Q: What surface of the target does this binder cover?

A: A mostly helical patch on the ribosomal subunit interface protein from Leucothrix, where aromatic side chains lie among glutamines and asparagines. The binder is a nanobody. Every structure here is predicted, and every effect on binding is a computed judgement of the interface, with nothing measured.

Q: Here is the target: MQTTIHSNDFTLTDALENFIKQQVSQSMAKCSDKIESLKIRLKDVNDPKQVKECSVEVRLAHQAPIVVSKRSDNAYASIREAVSRASRTTLRRVKKRRVKKAGLQL

And the starting nanobody: QVQLQESGGGLVEAGGSLRLSCLGSGLTSSLVFVGWFRQAPGKEREFVASIDWRSGNTNYADSVKGRFTISRDNAKNTVYLQMSSLKPEDTAVYYCAGLSKNLREVWGQGTQVTVSS

Here is the predicted structure of the unmutated complex.
């Protein structure tokens, strides 16, 4: 599973990159074999009171990608919330695909 | 402003143990993540272990799982790295790094760990 981070509004440092990759690794562990790649975009939403946005795009083999965006008053929260939502959405889709492939014999 | 200072490095025999400390000062309540990184001569800096400041969730590099433990003492504003079963390949300068809620990064100066065979 490959993770790409785009951060035009933030400096992407070793600690920040590691933090994001660890959040992804922990949250996506159960579906990582189904994920081709992940794109994470960090953005300041032009607010002097600092609205921060994290967008997560999950690319899956032979399926439409999953895109989630979350906003918060701090960048840490936006990342945690976006990755958590992306994980839940991916797991739900993966489970549906397994049932469909099994031919719904249950 | 947050500042970090490592301590506890030194020379230790292979198979031995060592505890590193990362003392925070200033606005340490703003930290959301603390990690340990290491750099051996001629190599790139690599991740060792991390702790999420709020949840206490930890993560480890595969090379140190089962041998190293990261922990936090909230009262002392200190993060520890307990290292056990040390190997010569663990020889490096160890750095702690912190991230704030707005992902501002702070690094300590580093502490040398040398594991003799």
């Amino acid at each position: 599973m490959q993770t790409t981070i785009h951060s035009n509004d933030f400096t992407l440092t070793d600690a920040l990159e590691n933090f994001i990759k660890q959040q992804v690794s922990q949250s996506m562990a159960k579906c990582s074999d189904k994920i081709e790649s992940l794109k994470i975009r960090l953005k300041d939403v032009n607010d002097p009171k600092q609205v921060k946005e994290c967008s997560v795009e999950v690319r899956l083999a032979h399926q439409a990608p999953i895109v989630v965006s979350k906003r918060s008053d701090n960048a840490y929260a936006s990342i945690r919330e976006a990755v958590s939502r992306a994980s839940r959405t991916t797991l739900r889709r993966v489970k549906k695909r397994r049932v469909k492939k099994a031919g719904l014999q249950l | 402003q947050v500042q970090l200072q490592e301590s506890g490095g030194g020379l230790v025999e292979a198979g031995g143990s060592l505890r590193l400390s990362c003392l925070g000062s200033g606005l340490t309540s703003s930290l959301v993540f603390v990690g340990w990184f290491r750099q051996a001569p001629g190599k790139e800096r690599e991740f060792v272990a991390s702790i999420d400041w709020r949840s206490g969730n930890t993560n480890y590099a595969d090379s140190v799982k089962g041998r190293f433990t990261i922990s936090r003492d909230n009262a002392k504003n200190t993060v520890y790295l307990q290292m056990s079963s040390l190997k010569p390949e663990d020889t490096a300068v160890y750095y702690c790094a912190g991230l704030s809620k707005n992902l501002r990064e702070v690094w300590g100066q580093g502490t040398q760990v040398t594991v003799s065979s």

Numbering each chain sequentially, without an antibody scheme, what touches what?

A: In the binder's CDR1 loop, Val32 rests on target Tyr76 and Phe33 on target Phe19. In CDR2, Asp52, Thr58 and Asn59 hydrogen-bond to target Tyr76, Gln26 and Gln22, respectively. CDR3 covers the target around Ala15 and Ala75, while framework Phe37 and Phe47 meet target Asn18. Each trial is compared with the parent, the best design so far.

Q: So if I introduce phenylalanine in place of the binder's Leu103, does predicted binding go down?

A: Yes, it drops. Leucine fits against target Leu16, Ala75 and Ile79. The ring may be too bulky there, but the variant cannot be placed reliably, so its contacts are unknown.

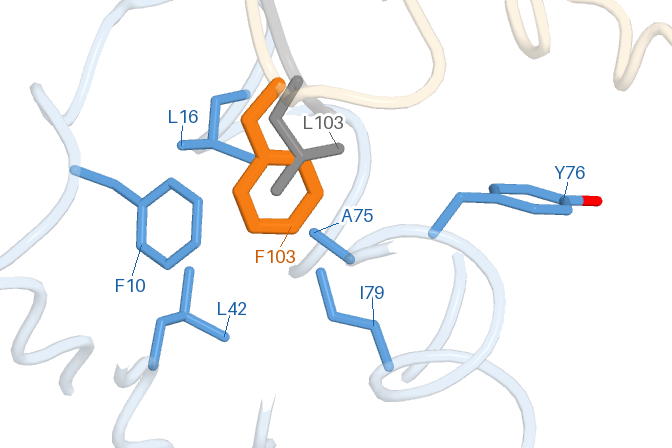
Phenylalanine in place of Leu103, overlaid on the parent's pose near target Leu16 and Ile79, with the old side chain gray, the new orange and target residues blue. Each close-up shows one of several predicted models, with close polar atoms joined by dashes; a bond that most other predictions lack is treated as absent in the text.

Q: Is predicted binding lower or higher with glutamate in place of Asp52, isoleucine in place of Leu103 and aspartate in place of Glu105?

A: Much lower, with no dependable model of the complex. The parent's Glu105 hydrogen-bonds to target Thr13 and the Ala15 backbone. These conservative substitutions still alter reach or branching, and any could be responsible.

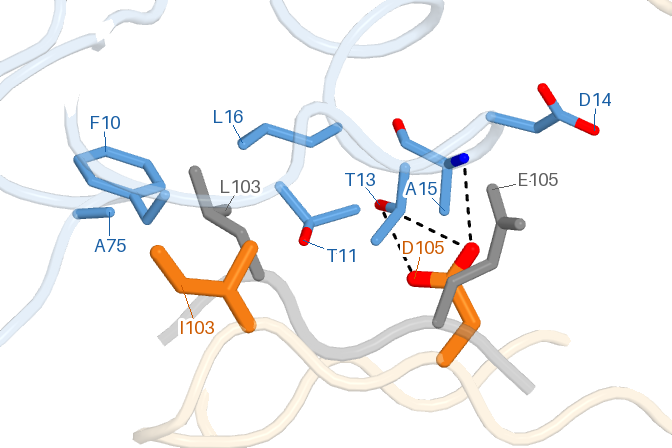
Isoleucine in place of Leu103 and aspartate in place of Glu105, near target Thr13 and Leu16.

Q: Say what tryptophan in place of Phe33 and proline in place of Leu99 do to the interaction.

A: They are predicted to loosen it greatly. Both original residues touch target Phe19, and the leucine also reaches target Ala15 and Leu16. Proline might distort CDR3, but the new arrangement is uncertain and the effects cannot be separated.

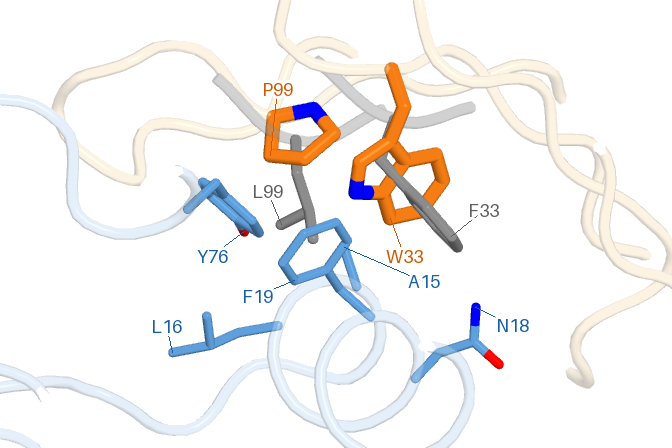
Tryptophan in place of Phe33 and proline in place of Leu99, near target Ala15 and Phe19.

Q: Does the binder bind better with isoleucine in place of Phe33 and phenylalanine in place of Leu103?

A: No, the prediction is worse, and gives no trustworthy pose. Isoleucine removes the ring facing target Phe19, but Phe103 is unfavorable by itself, so isoleucine's share is unclear.

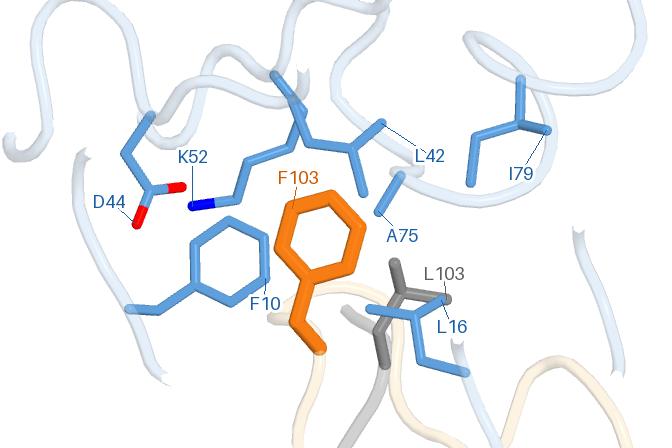
Phenylalanine in place of Leu103, near target Leu16, Ala75 and Ile79.

Q: If I put tyrosine in place of Asn102, does binding go down?

A: No, it is predicted to hold steady. The asparagine only brushes the target around Asn74, and tyrosine merely grazes target Asp73, so the ring seems to find little to grip. Binder Leu99 loses its contact with target Ala15. The starting design remains the parent.

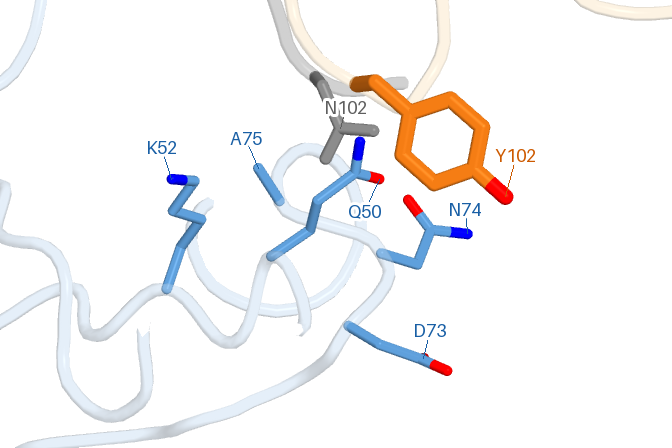
Tyrosine in place of Asn102, near target Asp73 and Asn74.

Q: Is binding lower or higher with tyrosine in place of Val32, lysine in place of Asp52 and valine in place of Lys101?

A: Far lower, as modelled. All three original residues engage target Tyr76, the lysine through a backbone hydrogen bond. Added bulk, reversed charge or branching near the backbone could each disturb that region, though no reliable structure shows which.

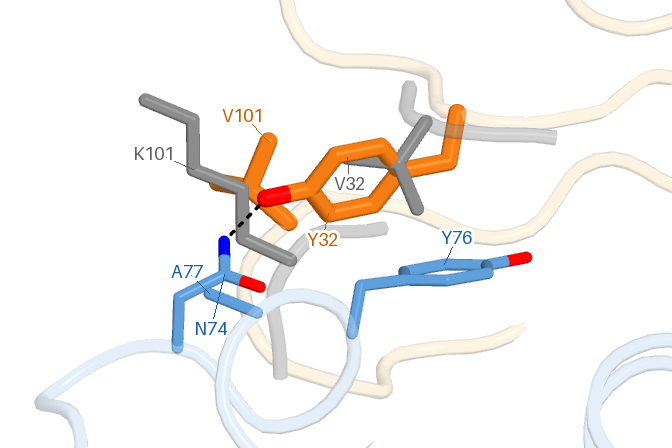
Valine in place of Lys101 and tyrosine in place of Val32, near target Asn74 and Tyr76.

Q: Say what glycine in place of Phe33 and proline in place of Glu105 do.

A: They sharply loosen the predicted interaction, leaving the binder's position unresolved. Glycine has no side chain to lay against target Phe19, and proline lacks the carboxylate that bonds to target Thr13. Both losses may matter.

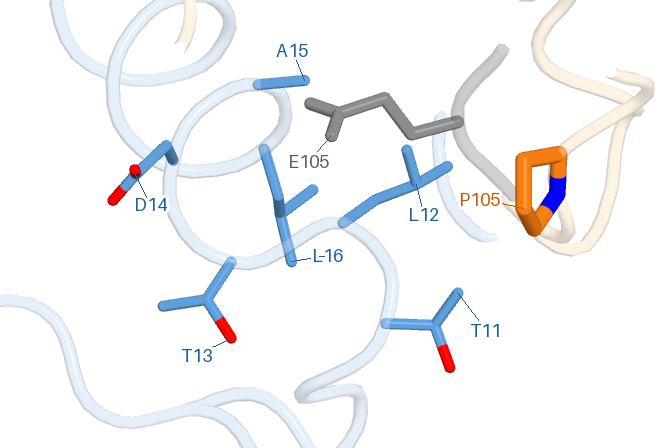
Proline in place of Glu105, near target Thr13 and Ala15.

Q: Does it bind better with threonine in place of Ser55 and lysine in place of Asn59?

A: Yes, better in the prediction, and this becomes the parent. The serine has no consistent contact, whereas threonine skims target Tyr76 and Arg80. Lysine keeps asparagine's packing against target Gln22 without its hydrogen bond, and binder Leu103 loses touch with target Ile79. These contacts do not readily explain the gain.

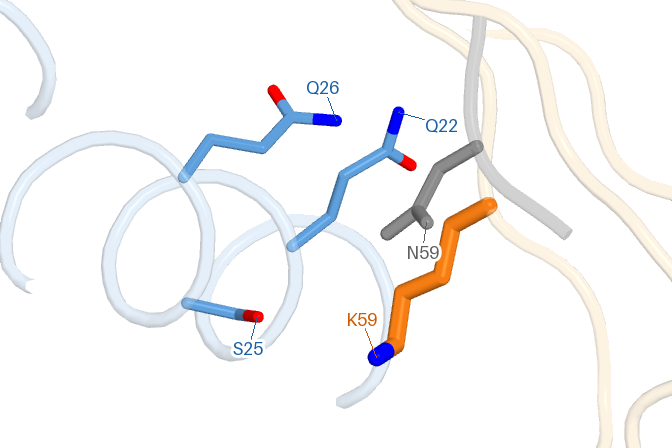
Lysine in place of Asn59, near target Gln22 and Gln26.

Q: So if I introduce tyrosine in place of Ser50, does predicted binding go down?

A: Yes, steeply. In the parent, this small serine hydrogen-bonds to target Gln22. Tyrosine carries its hydroxyl much farther out, on a ring that probably lacks room, although no firm pose confirms this.

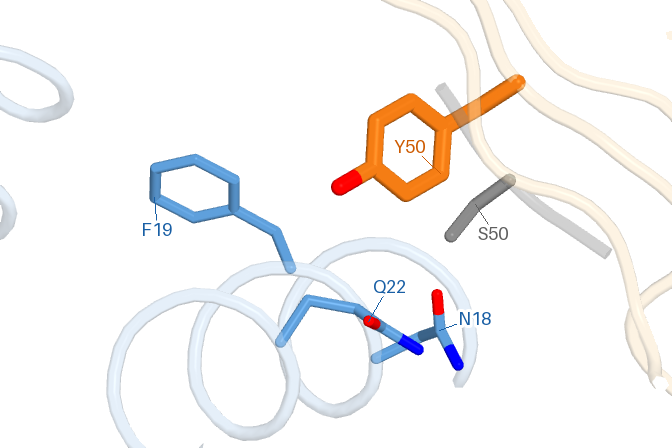
Tyrosine in place of Ser50, near target Phe19 and Gln22.

Q: Is binding lower or higher with just glycine in place of Phe33?

A: Predicted binding is far lower, and the complex becomes uncertain. The parent's ring lies against target Asn18 and Phe19. Glycine probably leaves a gap there and may also make the loop more flexible.

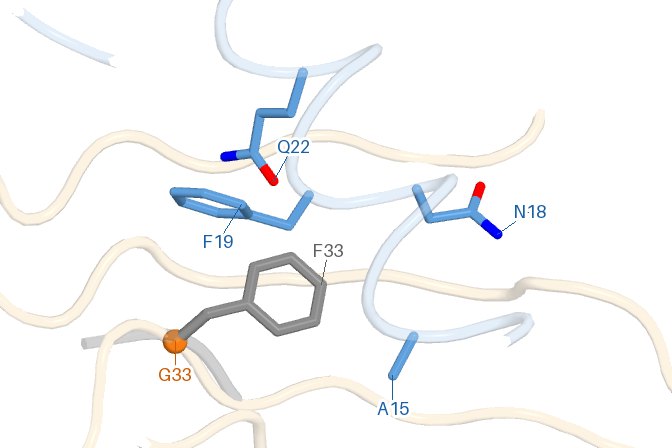
Glycine in place of Phe33, overlaid on the parent's pose near target Asn18 and Phe19.

Q: Tell me what happens with tryptophan in place of Asp52, histidine in place of Asn57 and methionine in place of Asn102.

A: The modelled interaction loosens. Tryptophan packs broadly and bonds to target Gln22, but gives up aspartate's hydrogen bonds to target Gln23 and Tyr76. Histidine loses the bonds to target Gln22 and Gln26, and methionine the bond to the target's Ala75 backbone. Extra packing apparently cannot repay those polar losses.

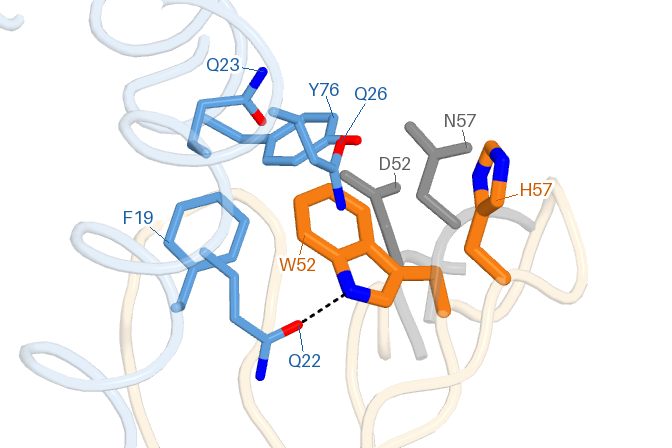
Tryptophan in place of Asp52 and histidine in place of Asn57, near target Gln22, Gln23 and Gln26.

Q: Does it bind better with leucine in place of both Phe33 and Lys101?

A: No, it is predicted to be far worse, with no settled pose. Leucine may cover target Asn18 and Phe19 less well than a flat ring, but the substitution beside target Asn74 could also contribute.

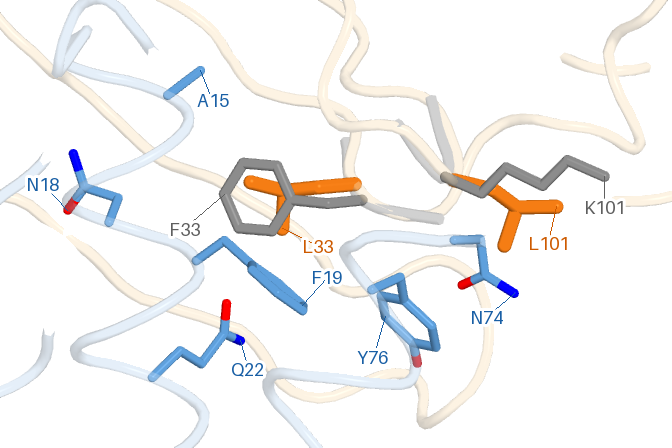
Leucine in place of Lys101 and Phe33, near target Phe19, Asn74 and Tyr76.

Q: If I introduce serine in place of Lys101, does binding drop?

A: No, computed binding holds steady, and the parent stays. Serine gives up packing on target Asn74 and the backbone bond to target Ala75, but keeps the one to target Tyr76. That bond needs no long side chain, which may explain the tolerance.

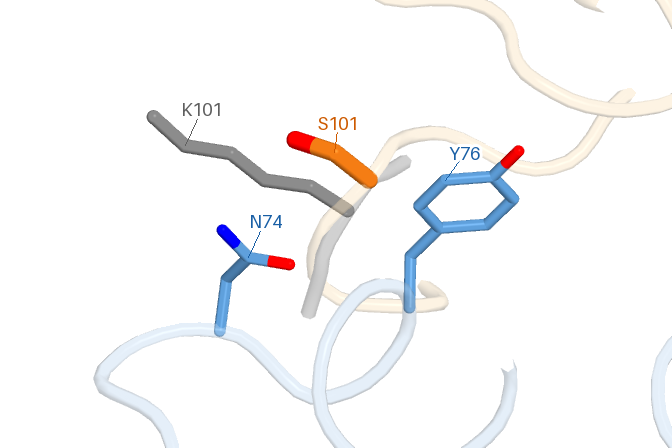
Serine in place of Lys101, near target Asn74 and Tyr76.

Q: Is binding lower or higher with isoleucine in place of Val32 and serine in place of Leu103?

A: Much lower by prediction, and the new contacts cannot be read with confidence. Serine is probably too small to replace leucine against target Phe10, Leu16, Phe19 and Ala75, while isoleucine could crowd target Tyr76.

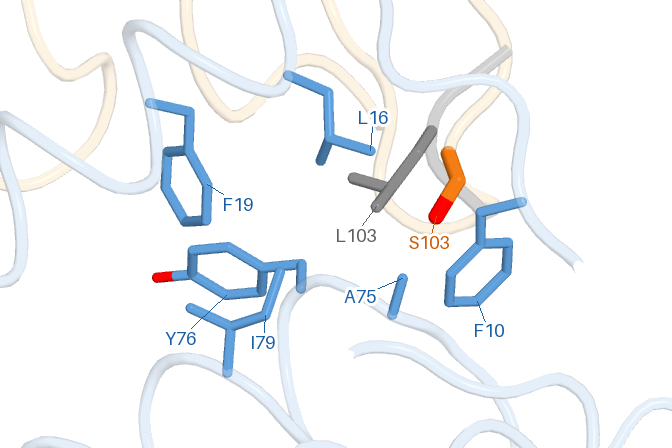
Serine in place of Leu103, near target Leu16, Phe19 and Ala75.

Q: Say what tyrosine in place of both Asp52 and Leu99, with serine in place of Asn57, does to the interaction.

A: It is expected to loosen greatly, and no convincing complex emerges. The CDR2 substitutions put hydrogen bonds to the target's glutamines at risk, and a ring may not fit where leucine meets target Ala15 and Phe19.

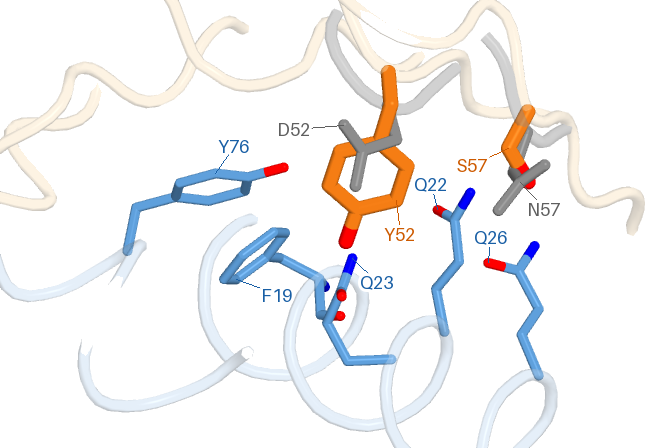
Tyrosine in place of Asp52 and serine in place of Asn57, overlaid on the parent's pose near target Gln23 and Gln26.

Q: Does it bind better with tryptophan in place of Phe33, alanine in place of Lys59 and leucine in place of Lys101?

A: Yes, predicted binding improves, and all three carry forward. Tryptophan keeps the contacts with target Asn18 and Phe19, adds target Ala15, and hydrogen-bonds to target Gln22, which phenylalanine's ring cannot do. Alanine still touches that glutamine, while leucine keeps the backbone bonds and adds packing on target Tyr76. No substitution earns sole credit, but the result suggests that proline was the trouble in the earlier Trp33 trial.

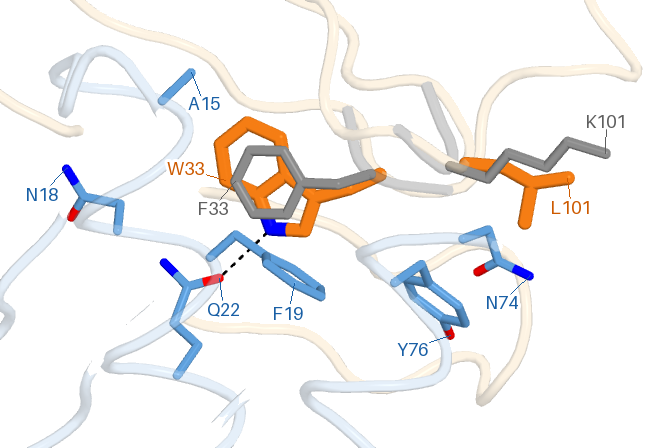
Tryptophan in place of Phe33 and leucine in place of Lys101, near target Phe19, Gln22 and Tyr76.

Q: So with methionine in place of Trp33 and arginine in place of Leu101, does predicted binding go down?

A: Yes, a long way. Methionine touches target Phe19 and Tyr76 but loses target Ala15, Asn18 and Gln22. Arginine retains the backbone bonds without packing on target Tyr76. Binder Ser50 and Asp52 also lose their bonds to the target's glutamines, suggesting a wider shift.

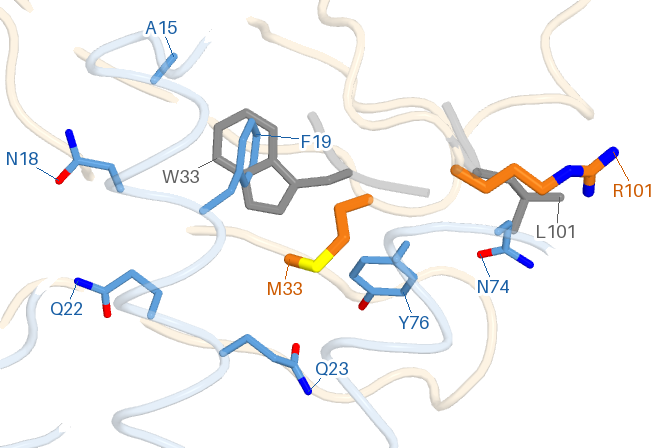
Methionine in place of Trp33 and arginine in place of Leu101, near target Phe19 and Tyr76.

Q: Is binding lower or higher with glutamate in place of Leu103?

A: Higher, as computed, making this the parent. Leucine's packing against target Leu16, Phe19 and Ala75 gives way to a hydrogen bond with the target's Ala75 backbone and packing on its Tyr76. Glutamate plausibly combines reach with a hydrogen-bond acceptor, as phenylalanine, isoleucine and serine do not. Elsewhere, binder Asp52 trades its bond to target Tyr76 for a salt bridge with target Arg80, and binder Val32 gains target Phe19, though binder Arg54 comes near that arginine's like charge.

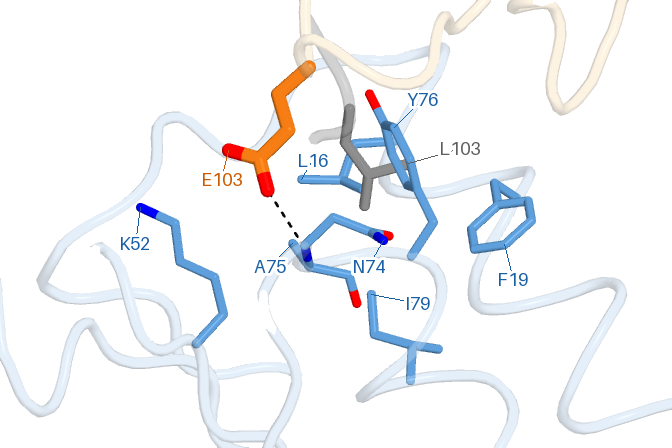
Glutamate in place of Leu103, near target Ala75 and Tyr76.

Q: Say what glycine in place of Ser50, glutamate in place of Thr58 and leucine in place of Ala59 do.

A: They loosen the predicted interaction. Glutamate preserves the backbone bond to target Gln26, leucine still meets target Gln22, and binder Asn57 gains packing on target Gln26. Glycine forfeits serine's hydrogen bond to target Gln22, a likely cause, though not an isolated one.

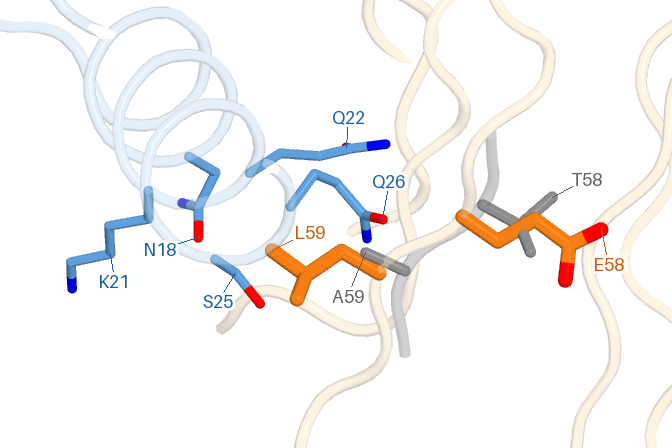
Leucine in place of Ala59 and glutamate in place of Thr58, near target Gln22 and Gln26.

Q: Which design comes out best overall?

A: The one carrying Trp33, Thr55, Ala59, Leu101 and Glu103. It has a confidently modelled interface and is predicted to bind far better than the start.

Its sequence is: QVQLQESGGGLVEAGGSLRLSCLGSGLTSSLVWVGWFRQAPGKEREFVASIDWRTGNTAYADSVKGRFTISRDNAKNTVYLQMSSLKPEDTAVYYCAGLSLNEREVWGQGTQVTVSS

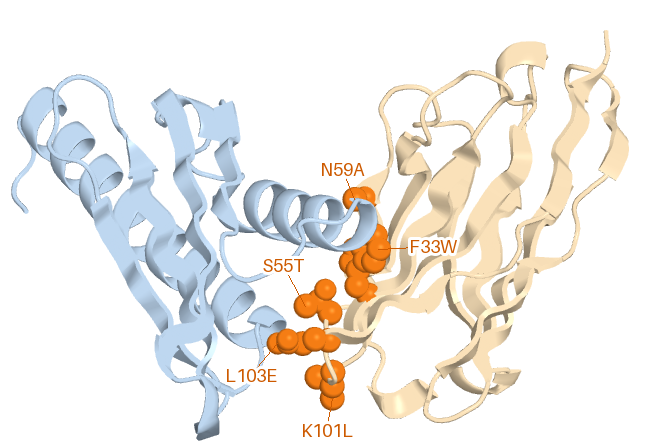
The whole final complex, with the target pale blue, the binder pale orange and side chains that differ from the start as orange spheres.

Q: What does this target want from a binder?

A: The predictions favor a large aromatic residue at binder position 33, with tryptophan covering target Phe19 and bonding to target Gln22. Around it, hydrophobic Val32 and Leu99 meet the target's Phe19 and Tyr76, and framework Phe37 and Phe47 cover its Asn18.

They also favor polar groups of suitable reach: small Ser50 for target Gln22, Asp52 for target Gln23 and Arg80, Glu103 for the target's Ala75 backbone, and Glu105 for target Thr13. Framework Arg45 pairs with target Asp14, though no trial tests it. Binder positions 59, 101 and 102 allow some variety.

In the binder, the predictions argue against stripping the ring from position 33, or putting tyrosine at 50 or phenylalanine at 103. Prolines in CDR3 and bulky replacements for Asp52 also look unfavorable, although that evidence comes only from combined substitutions.